Design review of a minibinder against a probable thymidylate kinase

The target was a probable thymidylate kinase from Candidatus Thorarchaeota: MNLRLSLRHLTEGSNTSTRPSDSDHCLEYCVLSESTGHARGFLFVIEGIDGSGKTSACDELEVLLTQDGYDVVRFREPTNESKWGREIRERSPRGELTPEEELELFIRDREWHVTNRINPALASGKVILLDRYFFATGAYQSTVTPYHWKEILKRNREEIHAPDPDLLIILDVPAPLGLERATGRQGSANLQFEKLDRLVKVRQNYLEIAAEDACRSLVIDARQPLSLVVAQVHDAILSTLRSR

The starting design was a minibinder of 93 residues: MSRAERLLAAGGRLEATVDLGTERATFRVTSVAQYRIVQSRYGYLQSQLRRIRRSGALGPAAERRRLLRLYRRFARRLRRELRRQARREAAAR

Predicted structure:
């Protein structure tokens, strides 16, 4: 069984009960039906705690993969495009969202993102570099909600049908180093302890996901210089691209 | 923007056919938003079918039954989502 998608332009006067003539649709059918003959694209997800270097790694990887000749698109979550992603970005820094409200907004933003950006890009044969995905929601939101990261991941796969990546890449740093890189400064001792304590839990969740989830994953020591981190991730991405 | 998206943005209509070889389903698509829903669900279906085939865990007959169940669920869900989107678009007019 071979799965195919084909498209036919419906001319004026056509409807679902009418069989169009072969001559009228041959040109449109030939042009549009080939749109589904392209190989499915690839989804690569970059994860890690704050300060792990995800954005810098994505910047470098985009350049390298484009130079390799791939049609690369770059996304991040939460999005700036959906109303739910904008709400997270506006309200979360102000402390205006309960943990459960924030979880719901991440899931709605991701549902929009999967439907309107991720899956269309995959169907077009693109190579996606995604800066955070439902693994981040599992790792972070499980620390402040009653839900285990397994339940959060399951909800993303089953409720909104978020596709698994071809490779999950986790940039791993110790939580103290991540916090230092992300802030550059110390606040009050109590605030820094609370932030550190959460990042320790988030890091542990990422490592558990890498070990226990069925998605293919690679844990990279992100204490290394960025150039070495990028080289290792780039090699893994190329290996995945070539194995198909 | 794809050729299909340009046609839809210009007011055209498409028929999308998803064919498994042994079964086929057709869907009327009248907007770019509907087209993106089709692409999303098709991409998910492709991914799930590929995963089942790569696993090799099922015998040929059991694999075929699983693929058909996934395909039929896909078709039902896609039809509901396209109708919902069409109603939303009609309400906005």
């Amino acid at each position: 069984m071979n799965l195919r998608l084909s498209l036919r332009h419906l001319t004026e006067g056509s409807n679902t009960s009418t069989r169009p003539s072969d001559s009228d649709h041959c040109l449109e059918y030939c042009v549009l039906s080939e749109s589904t003959g392209h190989a499915r694209g690839f989804l690569f997800v970059i994860e890690g705690i704050d300060g792990s270097g995800k954005t810098s790694a994505c910047d470098e990887l985009e350049v390298l993969l484009t130079q390799d000749g791939y049609d690369v698109v770059r996304f991040r979550e939460p999005t700036n495009e959906s109303k739910w992603g904008r709400e997270i970005r506006e309200r979360s820094p102000r402390g205006e969202l309960t943990p459960e409200e924030e979880l719901e907004l991440f899931i709605r933003d991701r549902e929009w993102h999967v439907t309107n950006r991720i899956n269309p890009a995959l169907a077009s044969g693109k190579v996606i570099l995604l800066d955070r995905y439902f693994f981040a929601t599992g790792a972070y939101q499980s620390t402040v909600t009653p839900y285990h990261w397994k339940e959060i991941l399951k909800r993303n796969r089953e409720e909104i049908h978020a596709p698994d990546p071809d490779l999950l890449i986790i940039l791993d740093v110790p939580a103290p180093l991540g916090l230092e890189r992300a802030t550059g400064r110390q606040g009050s001792a109590n605030l820094q302890f609370e932030k550190l304590d959460r990042l320790v839990k988030v890091r542990q969740n990422y490592l558990e996901i890498a070990a226990e989830d069925a998605c293919r994953s690679l844990v990279i020591d992100a204490r290394q210089p960025l150039s070495l981190v990028v080289a290792q991730v780039h090699d893994a991405i190329l290996s995945t691209l070539r194995s198909r | 923007m794809s050729r299909a998206e340009r046609l839809l943005a210009a007011g055209g209509r498409l028929e999308a056919t998803v064919d498994l070889g042994t079964e086929r389903a057709t869907f009327r698509v009248t907007s770019v938003a509907q087209y993106r829903i089709v692409q999303s669900r098709y991409g998910y279906l492709q991914s799930q079918l590929r995963r089942i085939r790569r696993s090799g865990a099922l015998g040929p007959a059991a694999e075929r039954r699983r693929l058909l169940r996934l395909y039929r669920r896909f078709a039902r869900r896609l039809r509901r989502e396209l109708r919902r989107q069409a109603r939303r678009e009609a309400a906005a007019r």

The site centred on the target's N-terminal segment. The binder's first strand paired with it through backbone hydrogen bonds to target R4, S6 and R8, while the binder's helices covered target M1, L3, L5, L7 and H9. Every structure and outcome here reflects a computed prediction of the interface, and none was measured in a lab. Each candidate was made from and compared with the reference, meaning the best design so far.

The first candidate combined L14E and R36Q. Binder L14, on the first strand, rested against target H9, while R36 in the binder's second helix had no steady partner. In short, binding was likely worse. No reliable pose emerged, and although a charge in place of leucine may have spoiled the packing on H9, neither mutation was tested alone.

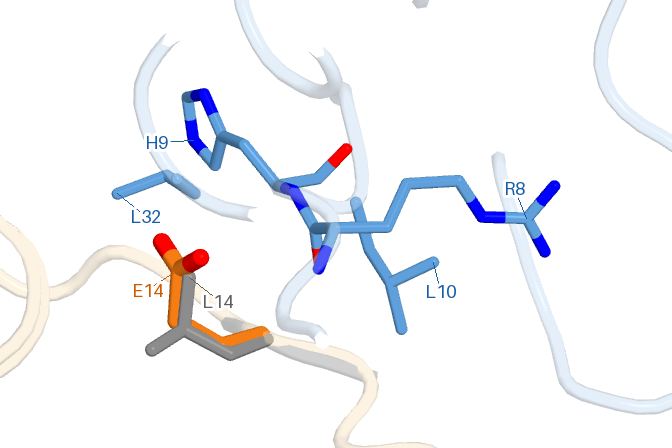
L14E is overlaid on the reference pose near target R8, H9, L10 and L32, with the old side chain gray, the new one orange and target residues blue. In every panel, a dashed line is a polar contact in that particular model; only those that persist from model to model count as bonds in the text.

Q46T and R64W changed a second-helix residue lying against target L3 and a third-helix residue lying against target M1. What they did was reduce predicted binding. The binder could not be placed with confidence. Perhaps long, flexible side chains fitted around this end of the target more easily than a short threonine or a rigid tryptophan.

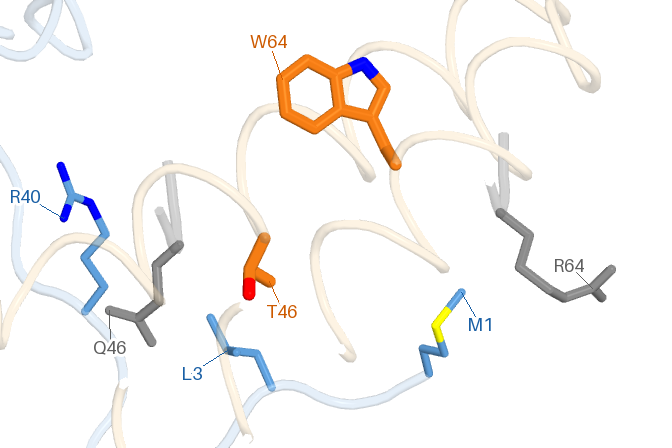
Q46T and R64W are overlaid on the reference pose with target M1, L3 and R40.

The next candidate carried T17Y and Y71A. Binder T17 paired with the backbone of target S6, and Y71, in the binder's third helix, only grazed target L3. With these mutations, predicted affinity fell, and no dependable pose remained. Losing a strand-favoring threonine or removing a large ring from the helix could each have unsettled the binder's fold.

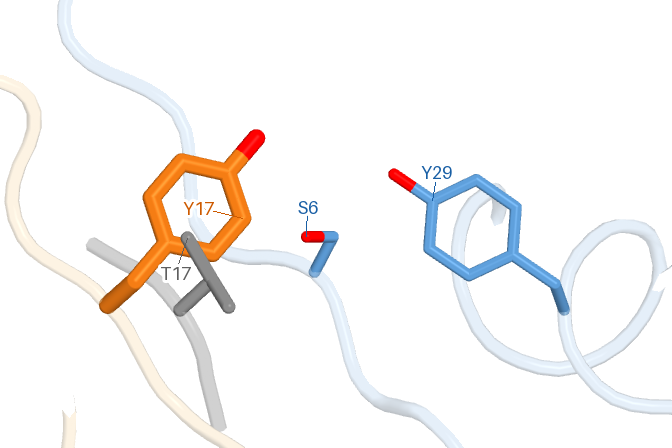
T17Y is overlaid on the reference pose beside target S6 and Y29.

T17L and L20Q altered the same strand position, opposite target S6, along with a leucine that touched target M1. The verdict was likely worse binding, so the starting design remained the reference. The pose was again uncertain. Leucine favors strands less than threonine does, and glutamine is a more polar partner for methionine, so either mutation might have been responsible.

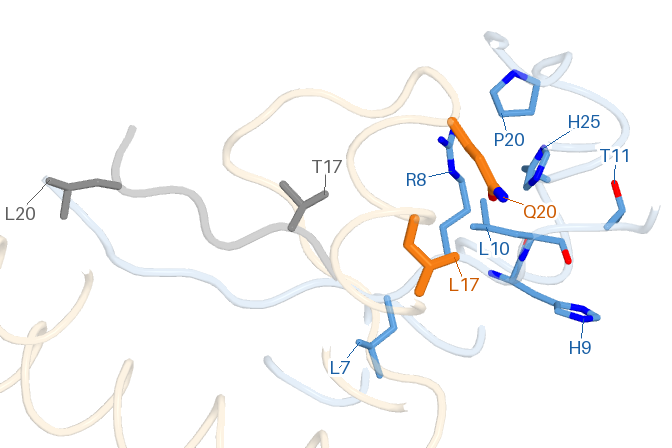
T17L and L20Q are overlaid on the reference pose, with target residues including L7, R8, H9 and L10.

R3P replaced an arginine early in the first helix that brushed target E28. Its effect was to leave predicted binding about as it was. The pose shifted and the proline found no steady partner, suggesting that the original contact had mattered little.

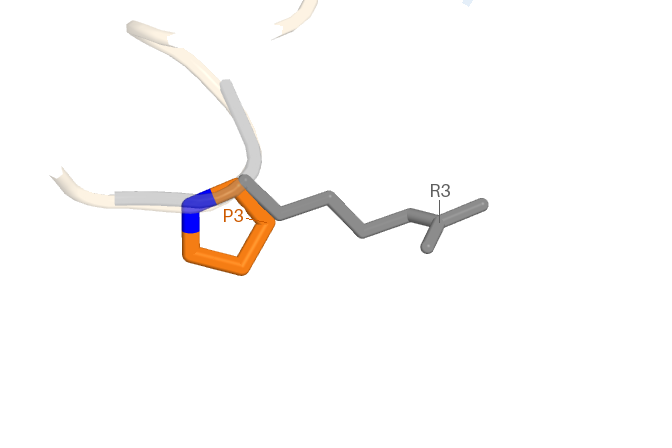
R3P is shown with the old binder laid onto the new pose and no target residue close enough to draw.

S40R lengthened a second-helix residue that was only just in contact with target T115. Modelled affinity held steady. The binder moved, but the arginine made no lasting contact, so its extra reach apparently went unused.

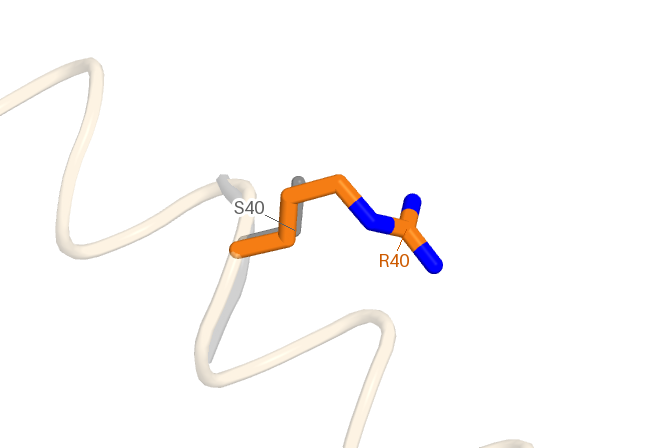
S40R is shown with the old binder laid onto the new pose, without any target residue in drawing range.

I37E put a negative charge at a second-helix position with no consistent target contact. The short version was likely no change in binding. Although the pose shifted, the glutamate also stayed unengaged, which probably explained the tolerance. None of these neutral mutations was kept.

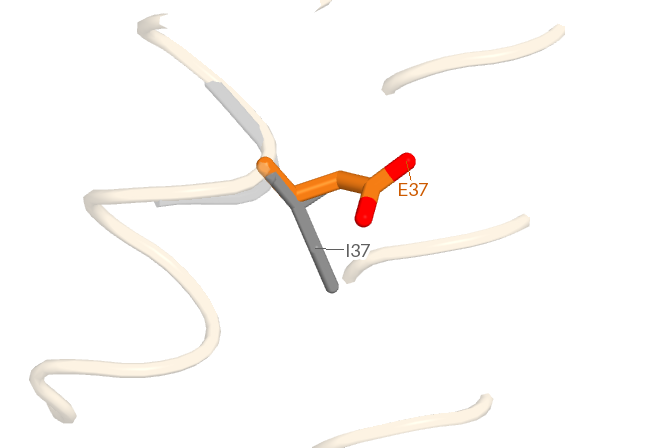
I37E is shown with the old binder laid onto the new pose and no target residue near enough to appear.

D19T changed a first-strand residue whose backbone bonded to that of target R4. What it did was boost predicted binding, and this candidate became the reference. The bond to R4 persisted in a shifted pose, binder L20 reached target L3, and binder G21 added a backbone hydrogen bond to target N2. Threonine suits a strand much better than aspartate, so it plausibly helped the pairing extend.

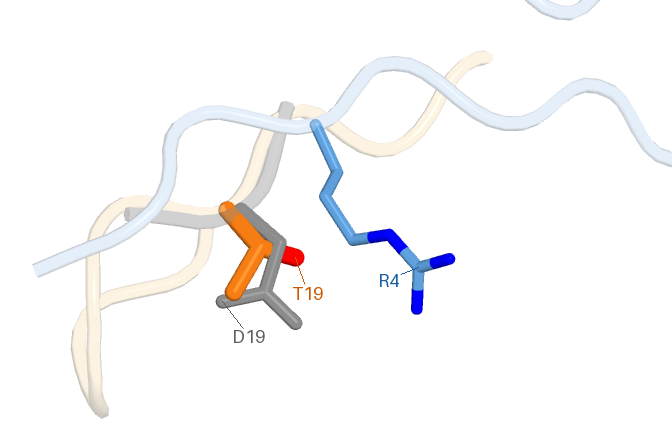
D19T is shown beside target R4, with the old binder laid onto the new pose.

I37V and L68Y came next. In the new reference, binder I37 skimmed target H161, and L68 in the binder's third helix lay against target M1. Expected affinity stayed level, and the pair was set aside. In a shifted pose, the tyrosine still met M1, the valine had no steady partner, and binder V38 lost contact with target L5. Position 68 seemed able to accept a ring without clear benefit.

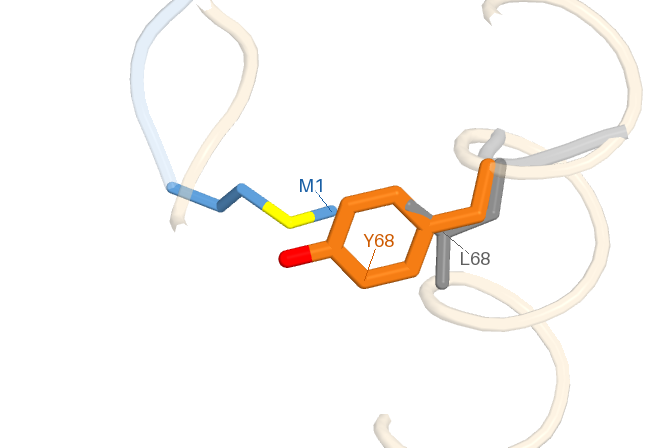
L68Y is shown beside target M1, with the old binder laid onto the new pose.

R13A and G43F changed a loop residue bonded through its backbone to target L10 and a second-helix glycine with no steady contact. The result was likely far better binding, and both mutations entered the reference. The alanine kept the backbone bond, while the phenylalanine settled against N119, L122 and A123 on a target helix. Binder R54 also gained a hydrogen bond to the backbone of target A214 and contact with target R216. The ring probably filled an unused patch, and replacing glycine may have steadied the helix, but a contribution from R13A could not be excluded.

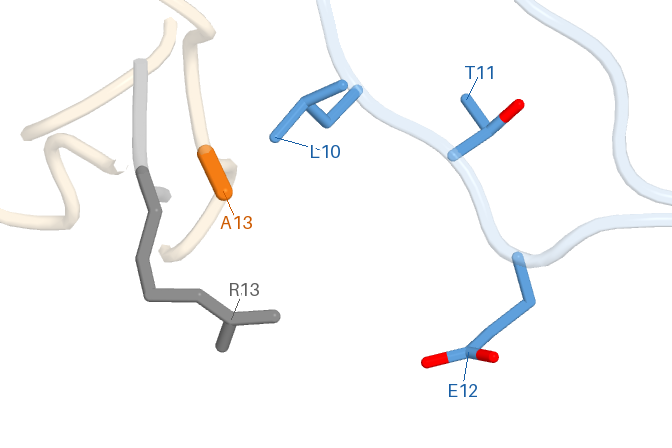
R13A is shown with target L10, T11 and E12.

R64Y and L67M replaced two third-helix residues that both leaned on target M1. Their effect was to reduce predicted binding sharply. No trustworthy pose was available to explain it. As with R64W, an aromatic ring at position 64 may have fitted poorly, though a second mutation was present each time.

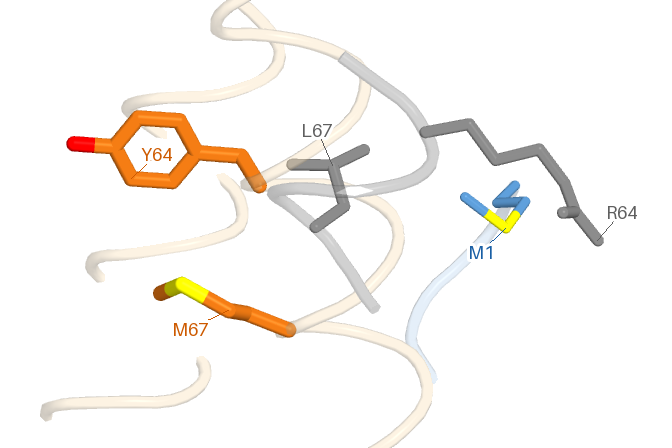
R64Y and L67M are overlaid on the reference pose around target M1.

F43Y added a hydroxyl to the ring that sat on target N119, L122 and A123. Through this one mutation, predicted affinity fell steeply. The tyrosine kept N119 and L122 but traded A123 for target R40. Binder Y44 gained contact with target E158 and binder Q46 bonded to target R40, while binder L14, R36 and R54 lost interactions with target H9, T115 and A214, respectively. The patch likely could not accommodate the larger, more polar tip without disturbing the wider interface, and phenylalanine stayed.

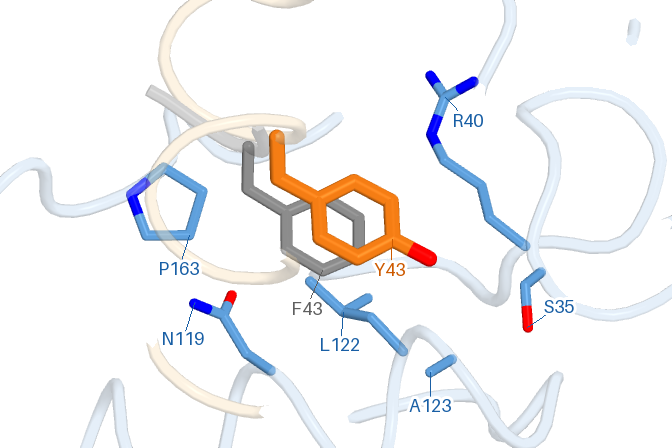
F43Y is shown among target S35, R40, N119, L122, A123 and P163.

R3E and S40N changed two marginal contacts: binder R3 now grazed target L32, and binder S40 grazed target N119 and H161. In brief, binding was likely unchanged, and the reference stood. The glutamate had no steady partner, but the asparagine hydrogen-bonded to target T115 and N119, and binder R36 bonded to the backbone of T115. These additions did not explain the flat result, though such bonds often only repay the cost of displacing water.

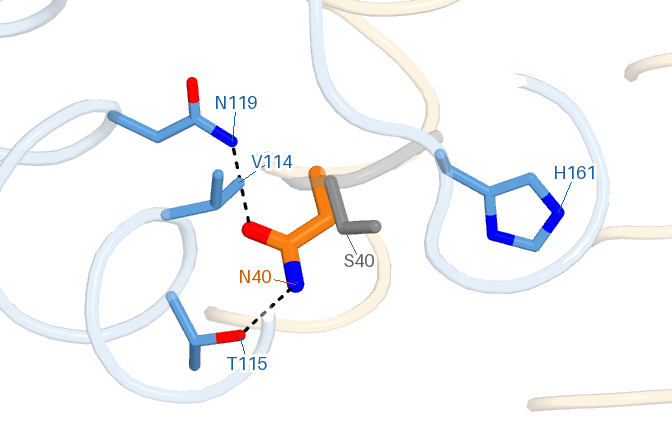
S40N is shown with target V114, T115, N119 and H161.

R3E was then paired with L7I, both in the first helix, where R3 lightly touched target L32 and binder L7 rested on target H9. Together they boosted predicted binding and were carried into the reference. Both new side chains met L32, as did binder L14, and the isoleucine retained H9. Binder S2 and Y35 gained hydrogen bonds to target E34, while binder R36 lost one to target N116. A small cluster around L32 was the likely benefit. R3E had brought no gain alongside S40N, which pointed to L7I or the combination, but L7I was never tried alone.

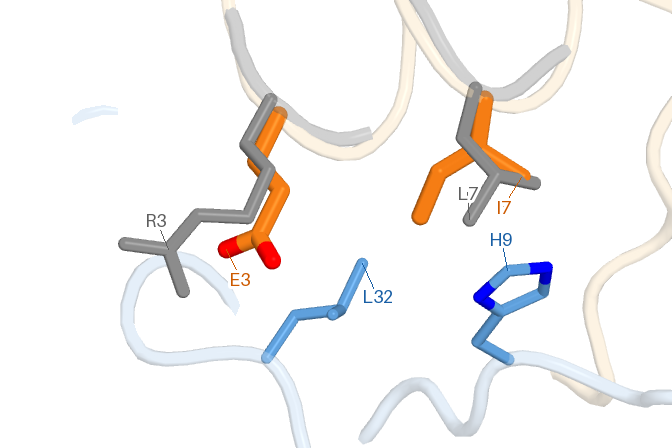
R3E and L7I are shown with target H9 and L32.

E15Q and R64L each removed a charge. Binder E15 had paired with the backbone of target R8, formed a salt bridge with its side chain and touched target L10, while binder R64 lay against target M1. The prediction was far worse binding, with no reliable pose. Loss of the salt bridge was a plausible cause, but so was another replacement of R64.

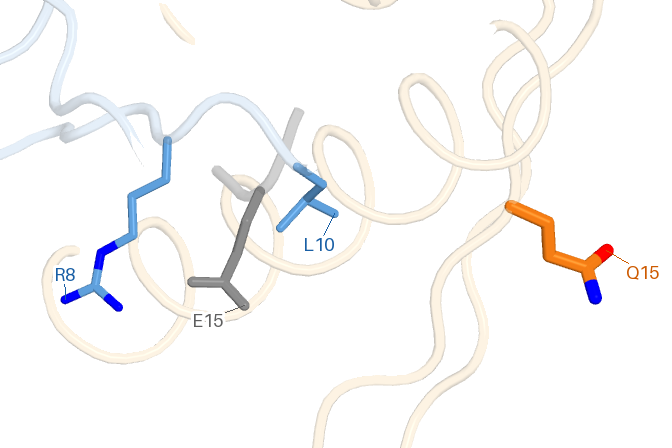
E15Q is overlaid on the reference pose beside target R8 and L10.

Y42G removed a second-helix ring that spanned target L3, R4 and L5 and hydrogen-bonded to the backbone of L5. The short version was likely far worse binding. The glycine made only glancing contact with target L3 and L32. Binder S2 lost its bond to target E34, and binder E3 and I7 came away from L32. The tyrosine appeared to anchor the helix against the target strand, and glycine may also have loosened the helix itself.

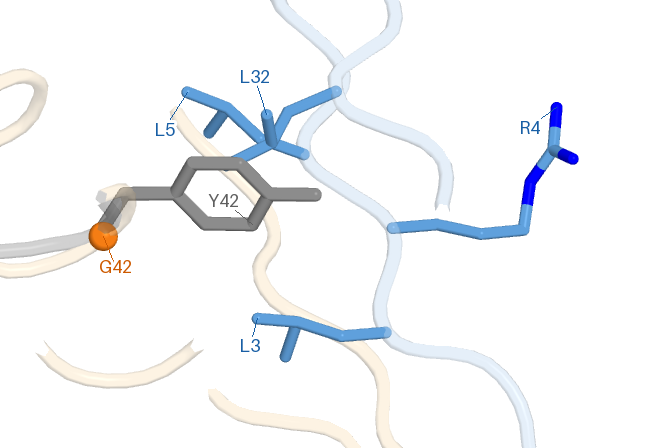
Y42G is shown with target L3, R4, L5 and L32.

The best design carried R3E, L7I, R13A, D19T and G43F, had a confidently modelled interface, and was predicted to bind far better than the start: MSEAERILAAGGALEATVTLGTERATFRVTSVAQYRIVQSRYFYLQSQLRRIRRSGALGPAAERRRLLRLYRRFARRLRRELRRQARREAAAR

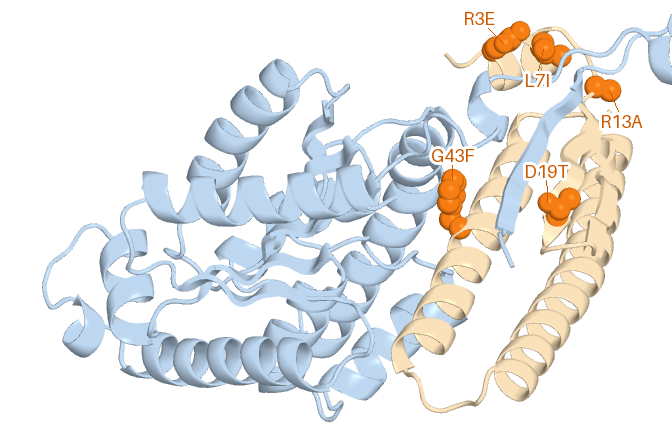
The whole final complex is shown with the target pale blue, the binder pale orange and the side chains that differ from the start as orange spheres.

Overall, the predictions favored a binder that paired its backbone along target N2 to L10, with strand-friendly threonine at position 19 and probably at 17. The clearest side-chain preferences were tyrosine at binder position 42, over target L3 to L5, and phenylalanine at 43, against target N119, L122 and A123. The favored design also placed hydrophobic I7 and L14 around target H9 and L32, kept acidic E15 opposite target R8, and surrounded target M1 with L20, R64, L67 and L68, although the evidence at those positions came from paired mutations.

The predictions argued against removing the ring at binder position 42 or adding a hydroxyl at 43. Less directly, they discouraged polar residues at 14 and 20, neutralizing E15, and replacing R64, which accompanied a predicted loss every time. The mutations tried at binder positions 37 and 40 offered no computed gain, even when they added hydrogen bonds. Predicted gains came with longer strand pairing and closer nonpolar packing beside it.